The target is an anti-sigma factor antagonist from Desulfovibrionaceae.

Target sequence: MGAGWKMESSIDKALIKIIGEVDFTGTPELREEMHDFVKNTAGEVQVDLSELDYLDSSGLASLIELRRILSKEGRSVRIIAVTEQVDRLLNLTQVKSLFGVT

Starting minibinder sequence: MSKKEKEILHEDLSALLRVLRAAVELGEPEGTKNLVLAILKYIEGNPFEGFKEKIKEVAKTLDPKKIRELIKEMEKALKKYKKEINQ

Folding the sequences together gives this model.
Amino acid sequence: MGAGWKMESSIDKALIKIIGEVDFTGTPELREEMHDFVKNTAGEVQVDLSELDYLDSSGLASLIELRRILSKEGRSVRIIAVTEQVDRLLNLTQVKSLFGVT
Amino acid sequence: MSKKEKEILHEDLSALLRVLRAAVELGEPEGTKNLVLAILKYIEGNPFEGFKEKIKEVAKTLDPKKIRELIKEMEKALKKYKKEINQ
């Protein structure tokens, strides 16, 4: 029985795509997959959340942590697409500017 | 730590506090616990270091009123930290 989410990635594009629903139960594994993936990439990391139907506050915190990790290497992270639910969470928490979301 | 590194830390810690406030407002107790523990995990060498014991306490109780009070105190610490960066 798999998690209610999955991650797709592209090393060449430094791209992470997260699909499904992520809450506190899935966040620890997602965090590790993202951290492992970015070690093999260079430049700005792009995060596609266009098929992420649900994200809670703990999942959002893992993205902020990813930003912190990358910034220590002089790198950045940008969220390139979101769902309506994720957009509402980003608005509520006022973190869009950290991720280059208008 | 360079000025740029301090500014990035300030931005990230400020964002984490806003996310924690949202977790409390949304009634996400397990998410709130995870956030509080994440702050504790990375507390050394940042302006929240003096709050370590209070953070441990709220992680056990998850009392929304106490967490809101802690957030206000931590916001004050971040404002002081930002002034120090600009000096």

All structures and outcomes are computed rather than measured, with each effect drawn from a comparison of predicted interfaces.

## Design 1: positions 18 and 28

The binder substitutions are Arg18 to Met and Glu28 to Lys. Arg18, in helix 1, hydrogen-bonds to the backbone of target Thr93 and Gln94. Glu28, in the following loop, hydrogen-bonds to target Ser57 near Asp56.

Following these substitutions, the target is predicted to be bound less well, and the starting design remains the current lead. No reliable pose emerges, so lost hydrogen bonds are only a possible cause.

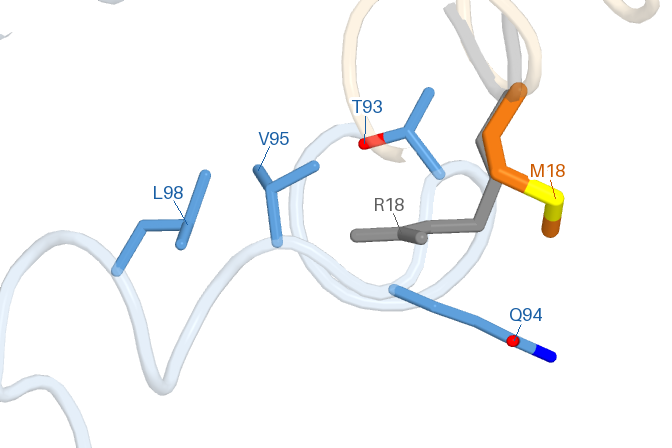
Arg18 to Met near target Thr93 and Gln94, with the old side chain gray, the new one orange and target residues blue. Each close-up shows one of several predicted models, with close polar atoms joined by dashes; only those that persist from model to model count as bonds in the text.

## Design 2: position 28

Binder Glu28 to Val replaces the carboxylate that lies by target Ser57 and Asp56.

The prediction marks this as probably a better binder, and it becomes the current lead. Val28 makes no consistent target contact, suggesting that relief of repulsion from Asp56 outweighs the lost hydrogen bonds here.

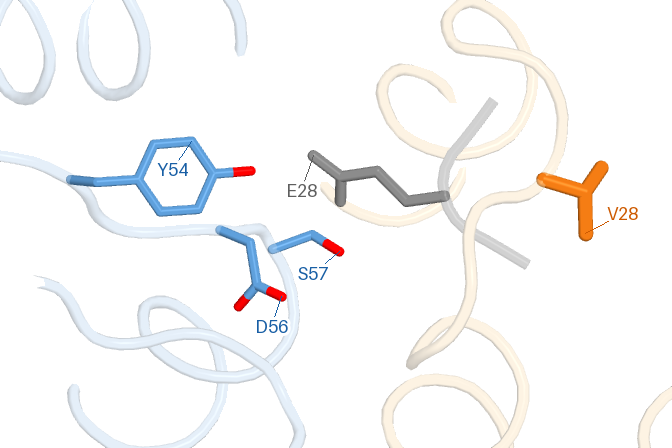
Glu28 to Val near target Tyr54, Asp56 and Ser57.

## Design 3: position 15

Binder Ala15 to Leu enlarges a helix 1 residue that grazes target Ile64, Val95 and Leu98.

The modelled complex is likely far looser than with the current lead, so Ala15 stays. The binder cannot be placed reliably; leucine may be too large for the space under the helix.

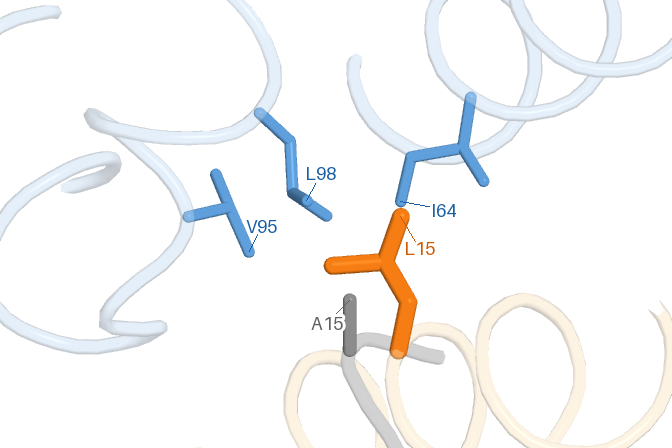
Ala15 to Leu near target Ile64, Val95 and Leu98.

## Design 4: position 35

Binder Leu35 to Phe alters a helix 2 residue in light contact with target Ser57 and Ala61.

The predicted effect is reduced binding, and Leu35 is retained. Phe35 packs more fully against both target residues, so the contacts do not explain the decline.

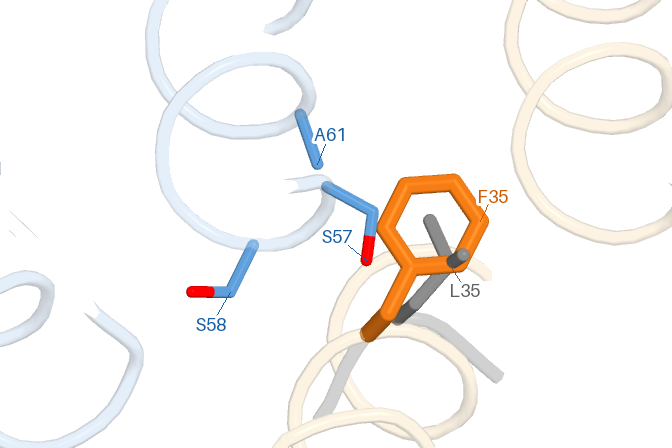
Leu35 to Phe near target Ser57, Ser58 and Ala61.

## Design 5: position 19

Binder Val19 to Ile extends a helix 1 side chain resting on target Ser57, Leu60 and Thr93.

The binder carrying Ile19 outperforms the current lead in predicted binding and replaces it. Its partners are unchanged, so the extra carbon probably fills the same site more completely.

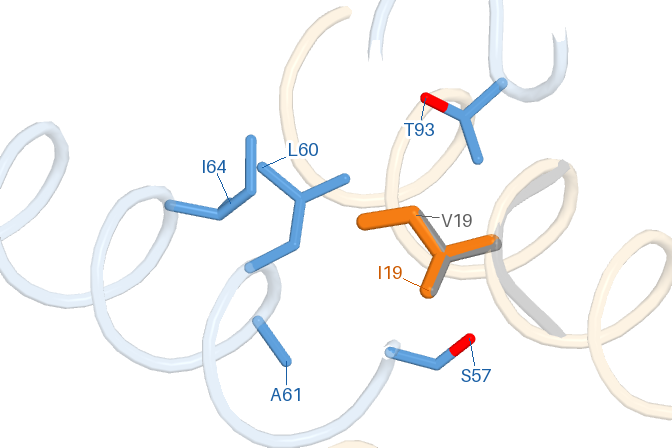
Val19 to Ile near target Ser57, Leu60 and Thr93.

## Design 6: positions 8, 28 and 43

This design combines binder Ile8 to Glu, Val28 to Glu and Ile43 to Phe. Ile8, in helix 1, lies against target Ser71, while the two loop residues have no consistent partners.

Following these substitutions, the target is expected to be bound far better, and all three carry forward. Glu8 hydrogen-bonds to target Ser71, Glu28 regains its bonds to target Ser57, and Phe43 covers target Ile64, Glu65 and Arg68. Binder Ile19 also gains contact with target Ala61 and Ile64. The aromatic packing plausibly helps, but no substitution is isolated, and Glu28 fares worse than Val in the earlier direct comparison.

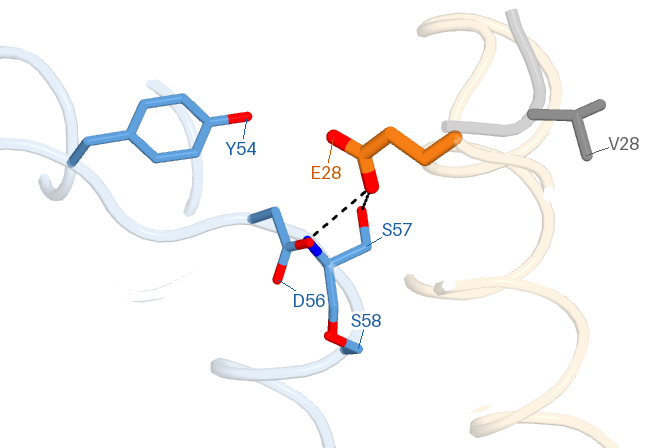
Val28 to Glu near target Asp56 and Ser57, with the old binder laid onto the new pose.

## Design 7: positions 12, 23 and 28

The binder substitutions are Asp12 to Glu, Ala23 to Gly and Glu28 to Ala. In helix 1, Asp12 contacts target Ile64 and forms a salt bridge with Arg67. Binder Ala23 brushes target Ser57, the hydrogen-bond partner of binder Glu28.

The computed result is probably a far worse binder, and the current lead stands. Glu12 pairs with target Arg67 and Arg68, and Gly23 stays near Ser57, but Ala28 disengages and binder Glu11 loses its salt bridge. Lost polar contacts and a helix made more flexible by glycine could both contribute.

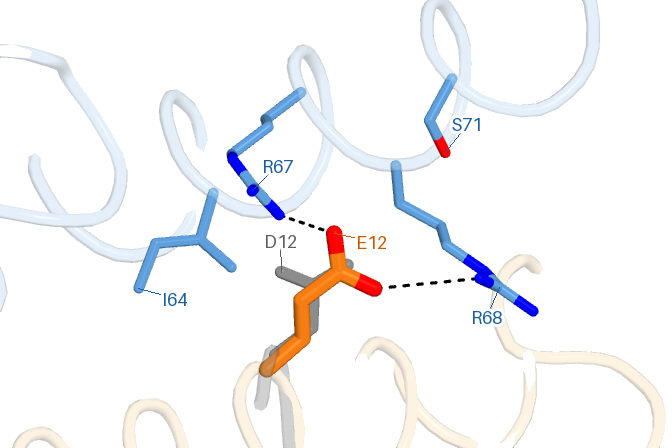
Asp12 to Glu near target Ile64, Arg67 and Arg68.

## Design 8: position 31

Binder Gly31 to Glu adds a side chain where helix 2 skims target Phe24 and Ser58.

The predicted complex is likely much looser, so Gly31 remains. Glu31 presses against target Asp56 and Ser57, and binder Glu28 loses its bond to the Ser57 backbone. Crowding and repulsion from Asp56 are plausible causes.

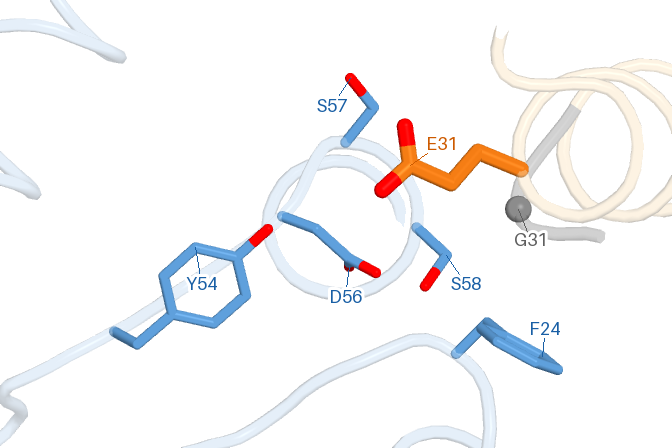
Gly31 to Glu near target Phe24, Asp56, Ser57 and Ser58.

## Design 9: positions 18, 23 and 25

Binder helix 1 receives Arg18 to Lys, Ala23 to Leu and Glu25 to Ile. Arg18 bonds to the target backbone at Thr93 and Gln94; the other two lightly touch target Ser57 and Leu92, respectively.

The prediction is sharply reduced binding, and none is kept. Without a dependable pose, the cause remains unresolved, although lysine may be unable to reproduce arginine's hydrogen bonds.

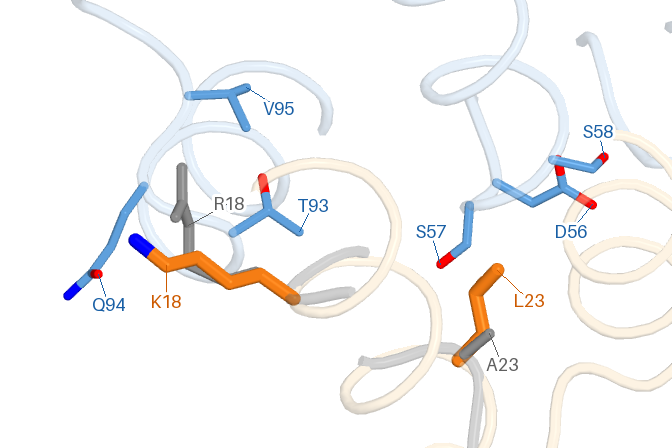
Arg18 to Lys and Ala23 to Leu near target Ser57, Thr93 and Gln94, with the variant laid onto the earlier pose.

## Design 10: position 44

Binder Glu44 to Ala shortens a loop residue that forms a salt bridge with target Lys72.

The binder carrying Ala44 underperforms the current lead in modelled binding and is set aside. Ala44 has no consistent partner, and neighboring Phe43 loses contact with target Ile64. The salt bridge may therefore help position this loop.

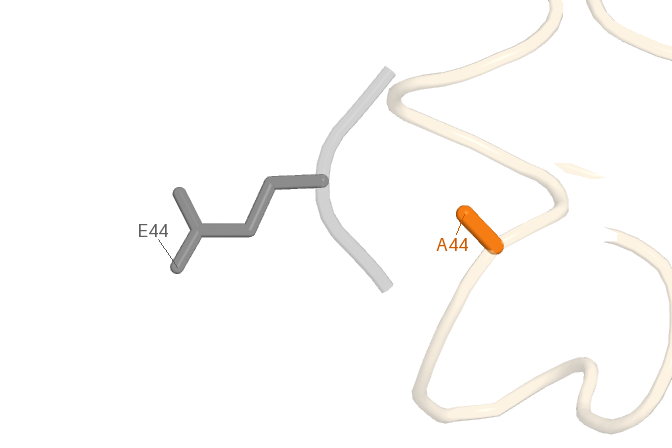
Glu44 to Ala, with the old binder laid onto the new pose and no target residue close enough to draw.

## Design 11: positions 5, 26 and 42

The binder substitutions are Glu5 to Pro, Leu26 to Phe and Tyr42 to Val. In helix 1, Glu5 grazes target Arg68, and Leu26 grazes target Ser57, Leu89 and Leu92. Tyr42, in helix 2, rests on target Arg31 and Glu65.

Following these substitutions, the target is predicted to be bound far less well, and the current lead is unchanged. Pro5 has no consistent contact, Phe26 meets target Leu92, and Val42 meets target Glu65 and Arg68. Binder Arg18, Ile19 and Ala22 each lose some packing, perhaps because proline or the larger ring disturbs helix 1.

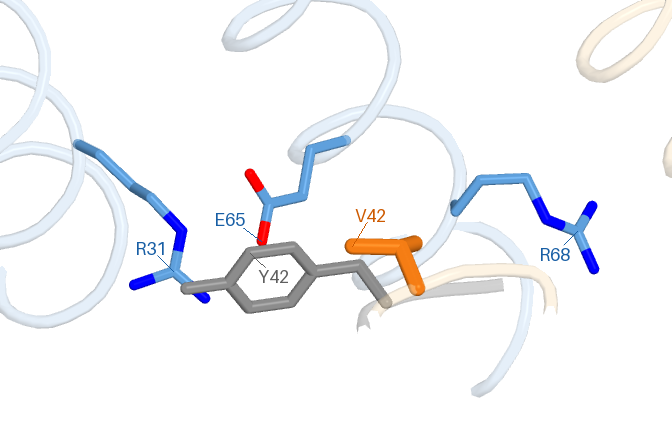
Tyr42 to Val near target Arg31, Glu65 and Arg68.

## Design 12: position 23

Binder Ala23 to Gln lengthens a helix 1 residue that just reaches target Ser57.

By prediction, this is probably a far worse binder, so Ala23 stays. Gln23 hydrogen-bonds to Ser57, but binder Glu28 loses its bond to that residue's backbone, and binder Arg18 and Ile19 lose some packing. The larger side chain appears to displace existing interactions.

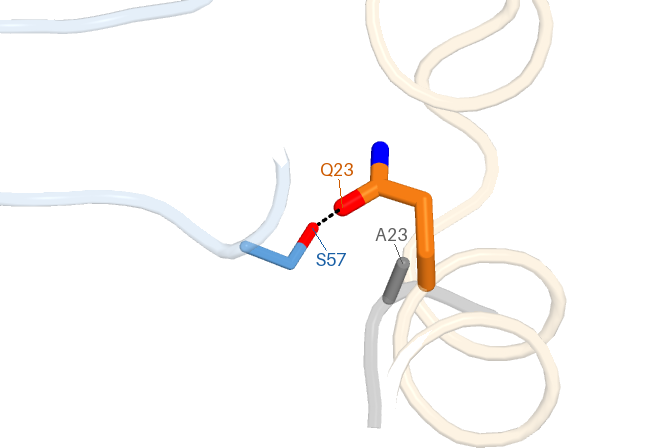
Ala23 to Gln near target Ser57.

## Design 13: positions 21, 28 and 35

This design combines binder Arg21 to Lys, Glu28 to Asp and Leu35 to Ser. Arg21, in helix 1, has no regular partner, Glu28 bonds to target Ser57, and Leu35 contacts target Ala61.

The computed complex is likely far looser, and the substitutions are dropped. Its pose is uncertain. Aspartate's shorter reach and serine's loss of nonpolar surface are candidate causes that cannot be separated.

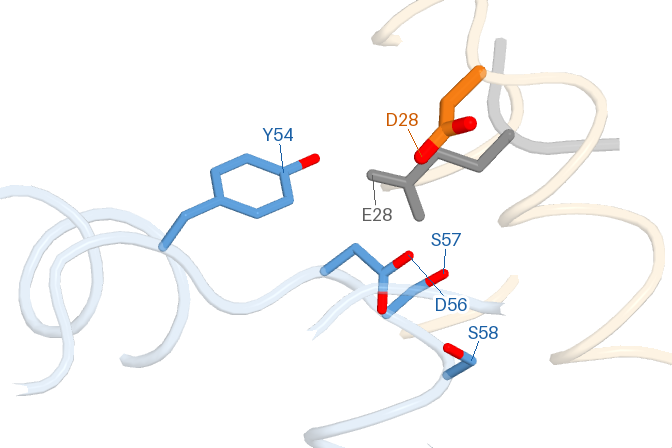
Glu28 to Asp near target Asp56 and Ser57.

## Design 14: positions 15 and 30

Binder Ala15 to Leu is paired with Glu30 to Leu. Ala15 lightly contacts target Ile64, Val95 and Leu98, while Glu30, in helix 2, lies against target Phe24.

The predicted effect is greatly reduced binding, and neither is adopted. Leu15 packs against target Leu98 and Leu30 against target Phe24, but binder Glu8, Leu9 and Asp12 lose contacts as Asp12 shifts toward target Arg68. Together with design 3, this suggests that leucine at position 15 unseats helix 1.

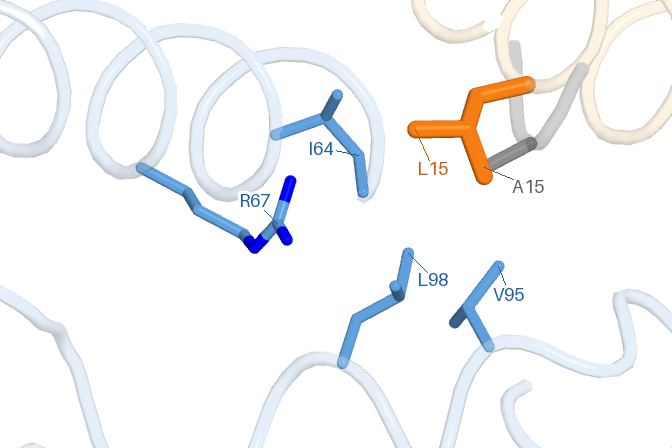
Ala15 to Leu near target Ile64, Arg67, Val95 and Leu98.

## Design 15: position 11

Binder Glu11 to Phe replaces a helix 1 residue that forms a salt bridge with target Arg67 and contacts target Leu98.

The binder carrying Phe11 falls far below the current lead in predicted binding, so Glu11 remains. The ring only brushes Leu98, and binder Asp12, Phe43 and Glu44 also lose contacts. It seems to offer little in exchange for the charge pair.

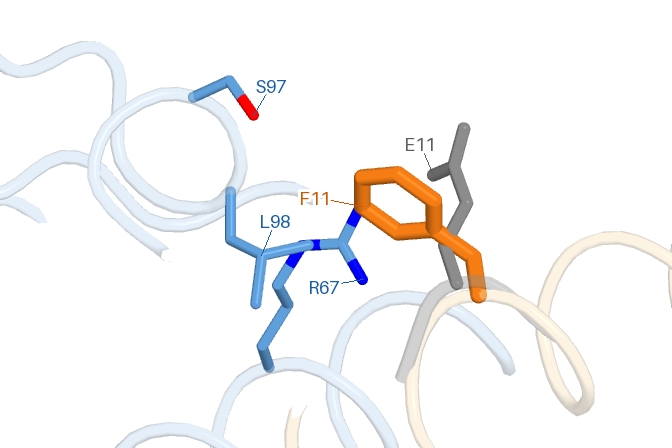
Glu11 to Phe near target Arg67, Ser97 and Leu98.

## Design 16: positions 34 and 39

Binder helix 2 receives Asn34 to Arg and Ile39 to Phe. Asn34 skims target Phe24 and Ser58, while Ile39 has no consistent target contact.

Following these substitutions, the target is expected to be bound better, and both enter the current lead. Arg34 finds no regular partner, whereas Phe39 packs among target Thr27, Arg31, Ala61, Ser62 and Glu65. Nearby contacts rearrange, with binder Thr32 gaining a hydrogen bond to target Asp56. Filling this site may explain the gain, though neither substitution is tested alone.

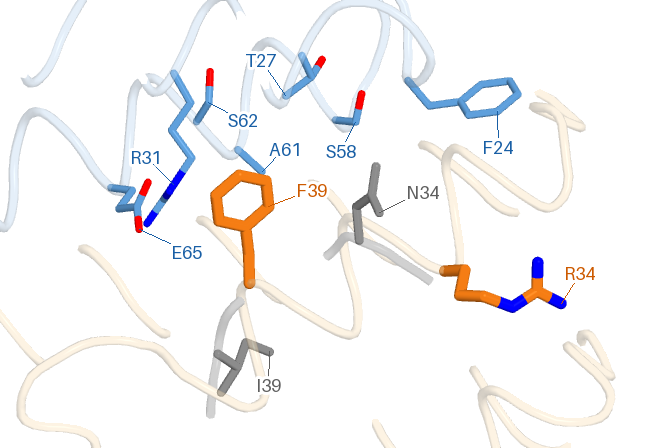
Ile39 to Phe and Asn34 to Arg near target Phe24, Thr27, Arg31, Ala61 and Glu65.

## Design 17: position 32

Binder Thr32 to Tyr alters a helix 2 residue that hydrogen-bonds to target Asp56 and sits among target Phe24, Ser57 and Ser58.

The modelled complex is likely much looser, and Thr32 is retained. Tyr32 makes no consistent contact, and binder Pro29 and Leu35 lose their packing against target Phe24. The ring is probably too large for this site.

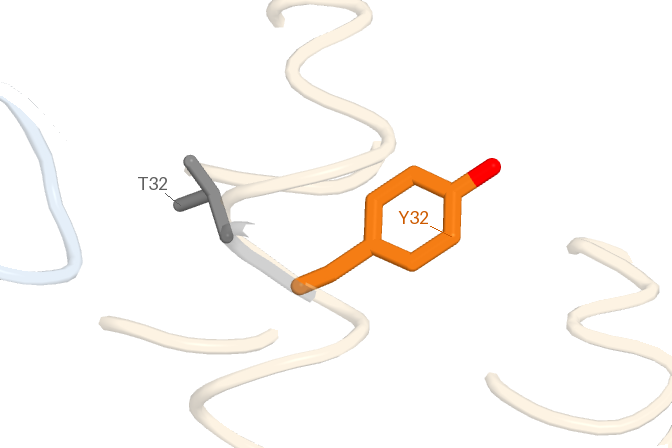
Thr32 to Tyr, with the old binder laid onto the new pose and no target residue close enough to draw.

## Final design and target preferences

Design 16 is the best overall, with a confidently modelled interface and far better predicted binding than the start. It carries Ile8 to Glu, Val19 to Ile, Asn34 to Arg, Ile39 to Phe and Ile43 to Phe, with position 28 back at its original Glu.

Final sequence: MSKKEKEELHEDLSALLRILRAAVELGEPEGTKRLVLAFLKYFEGNPFEGFKEKIKEVAKTLDPKKIRELIKEMEKALKKYKKEINQ

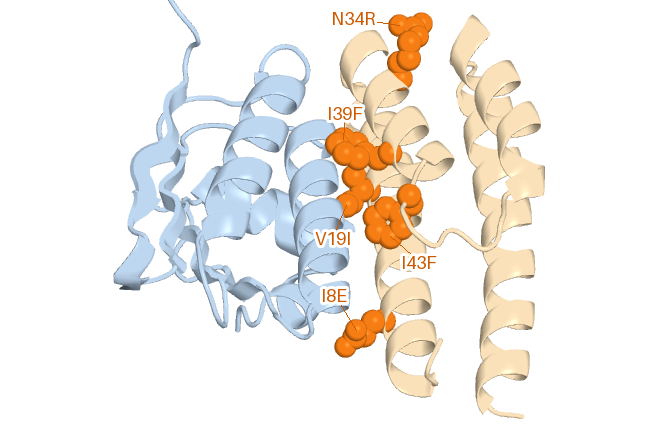
The final complex, with the target pale blue, the binder pale orange and side chains that differ from the start as orange spheres.

The predictions favor a nonpolar core, with binder Leu16 and Ile19 against target Ala61 and Ile64, flanked by aromatic Phe39 and Phe43. Ile19 is supported by a single substitution, the phenylalanines only in combinations. Around this core, they favor acidic binder residues facing the target's basic patch: Glu11 and Asp12 at Arg67, and Glu44 at Lys72.

The favored hydrogen bonds run from binder Arg18 to the target backbone at Thr93 and Gln94, and from binder Thr32 to target Asp56. Position 28 is less settled, since Glu bonds to target Ser57 but sits near the like charge of Asp56.

Where the binder approaches the target closely, the predictions favor small residues: Ala15, Ala23, Gly31 and Thr32. They argue against bulk at these positions, against Phe in place of Leu35, and against giving up the salt bridges of Glu11 and Glu44.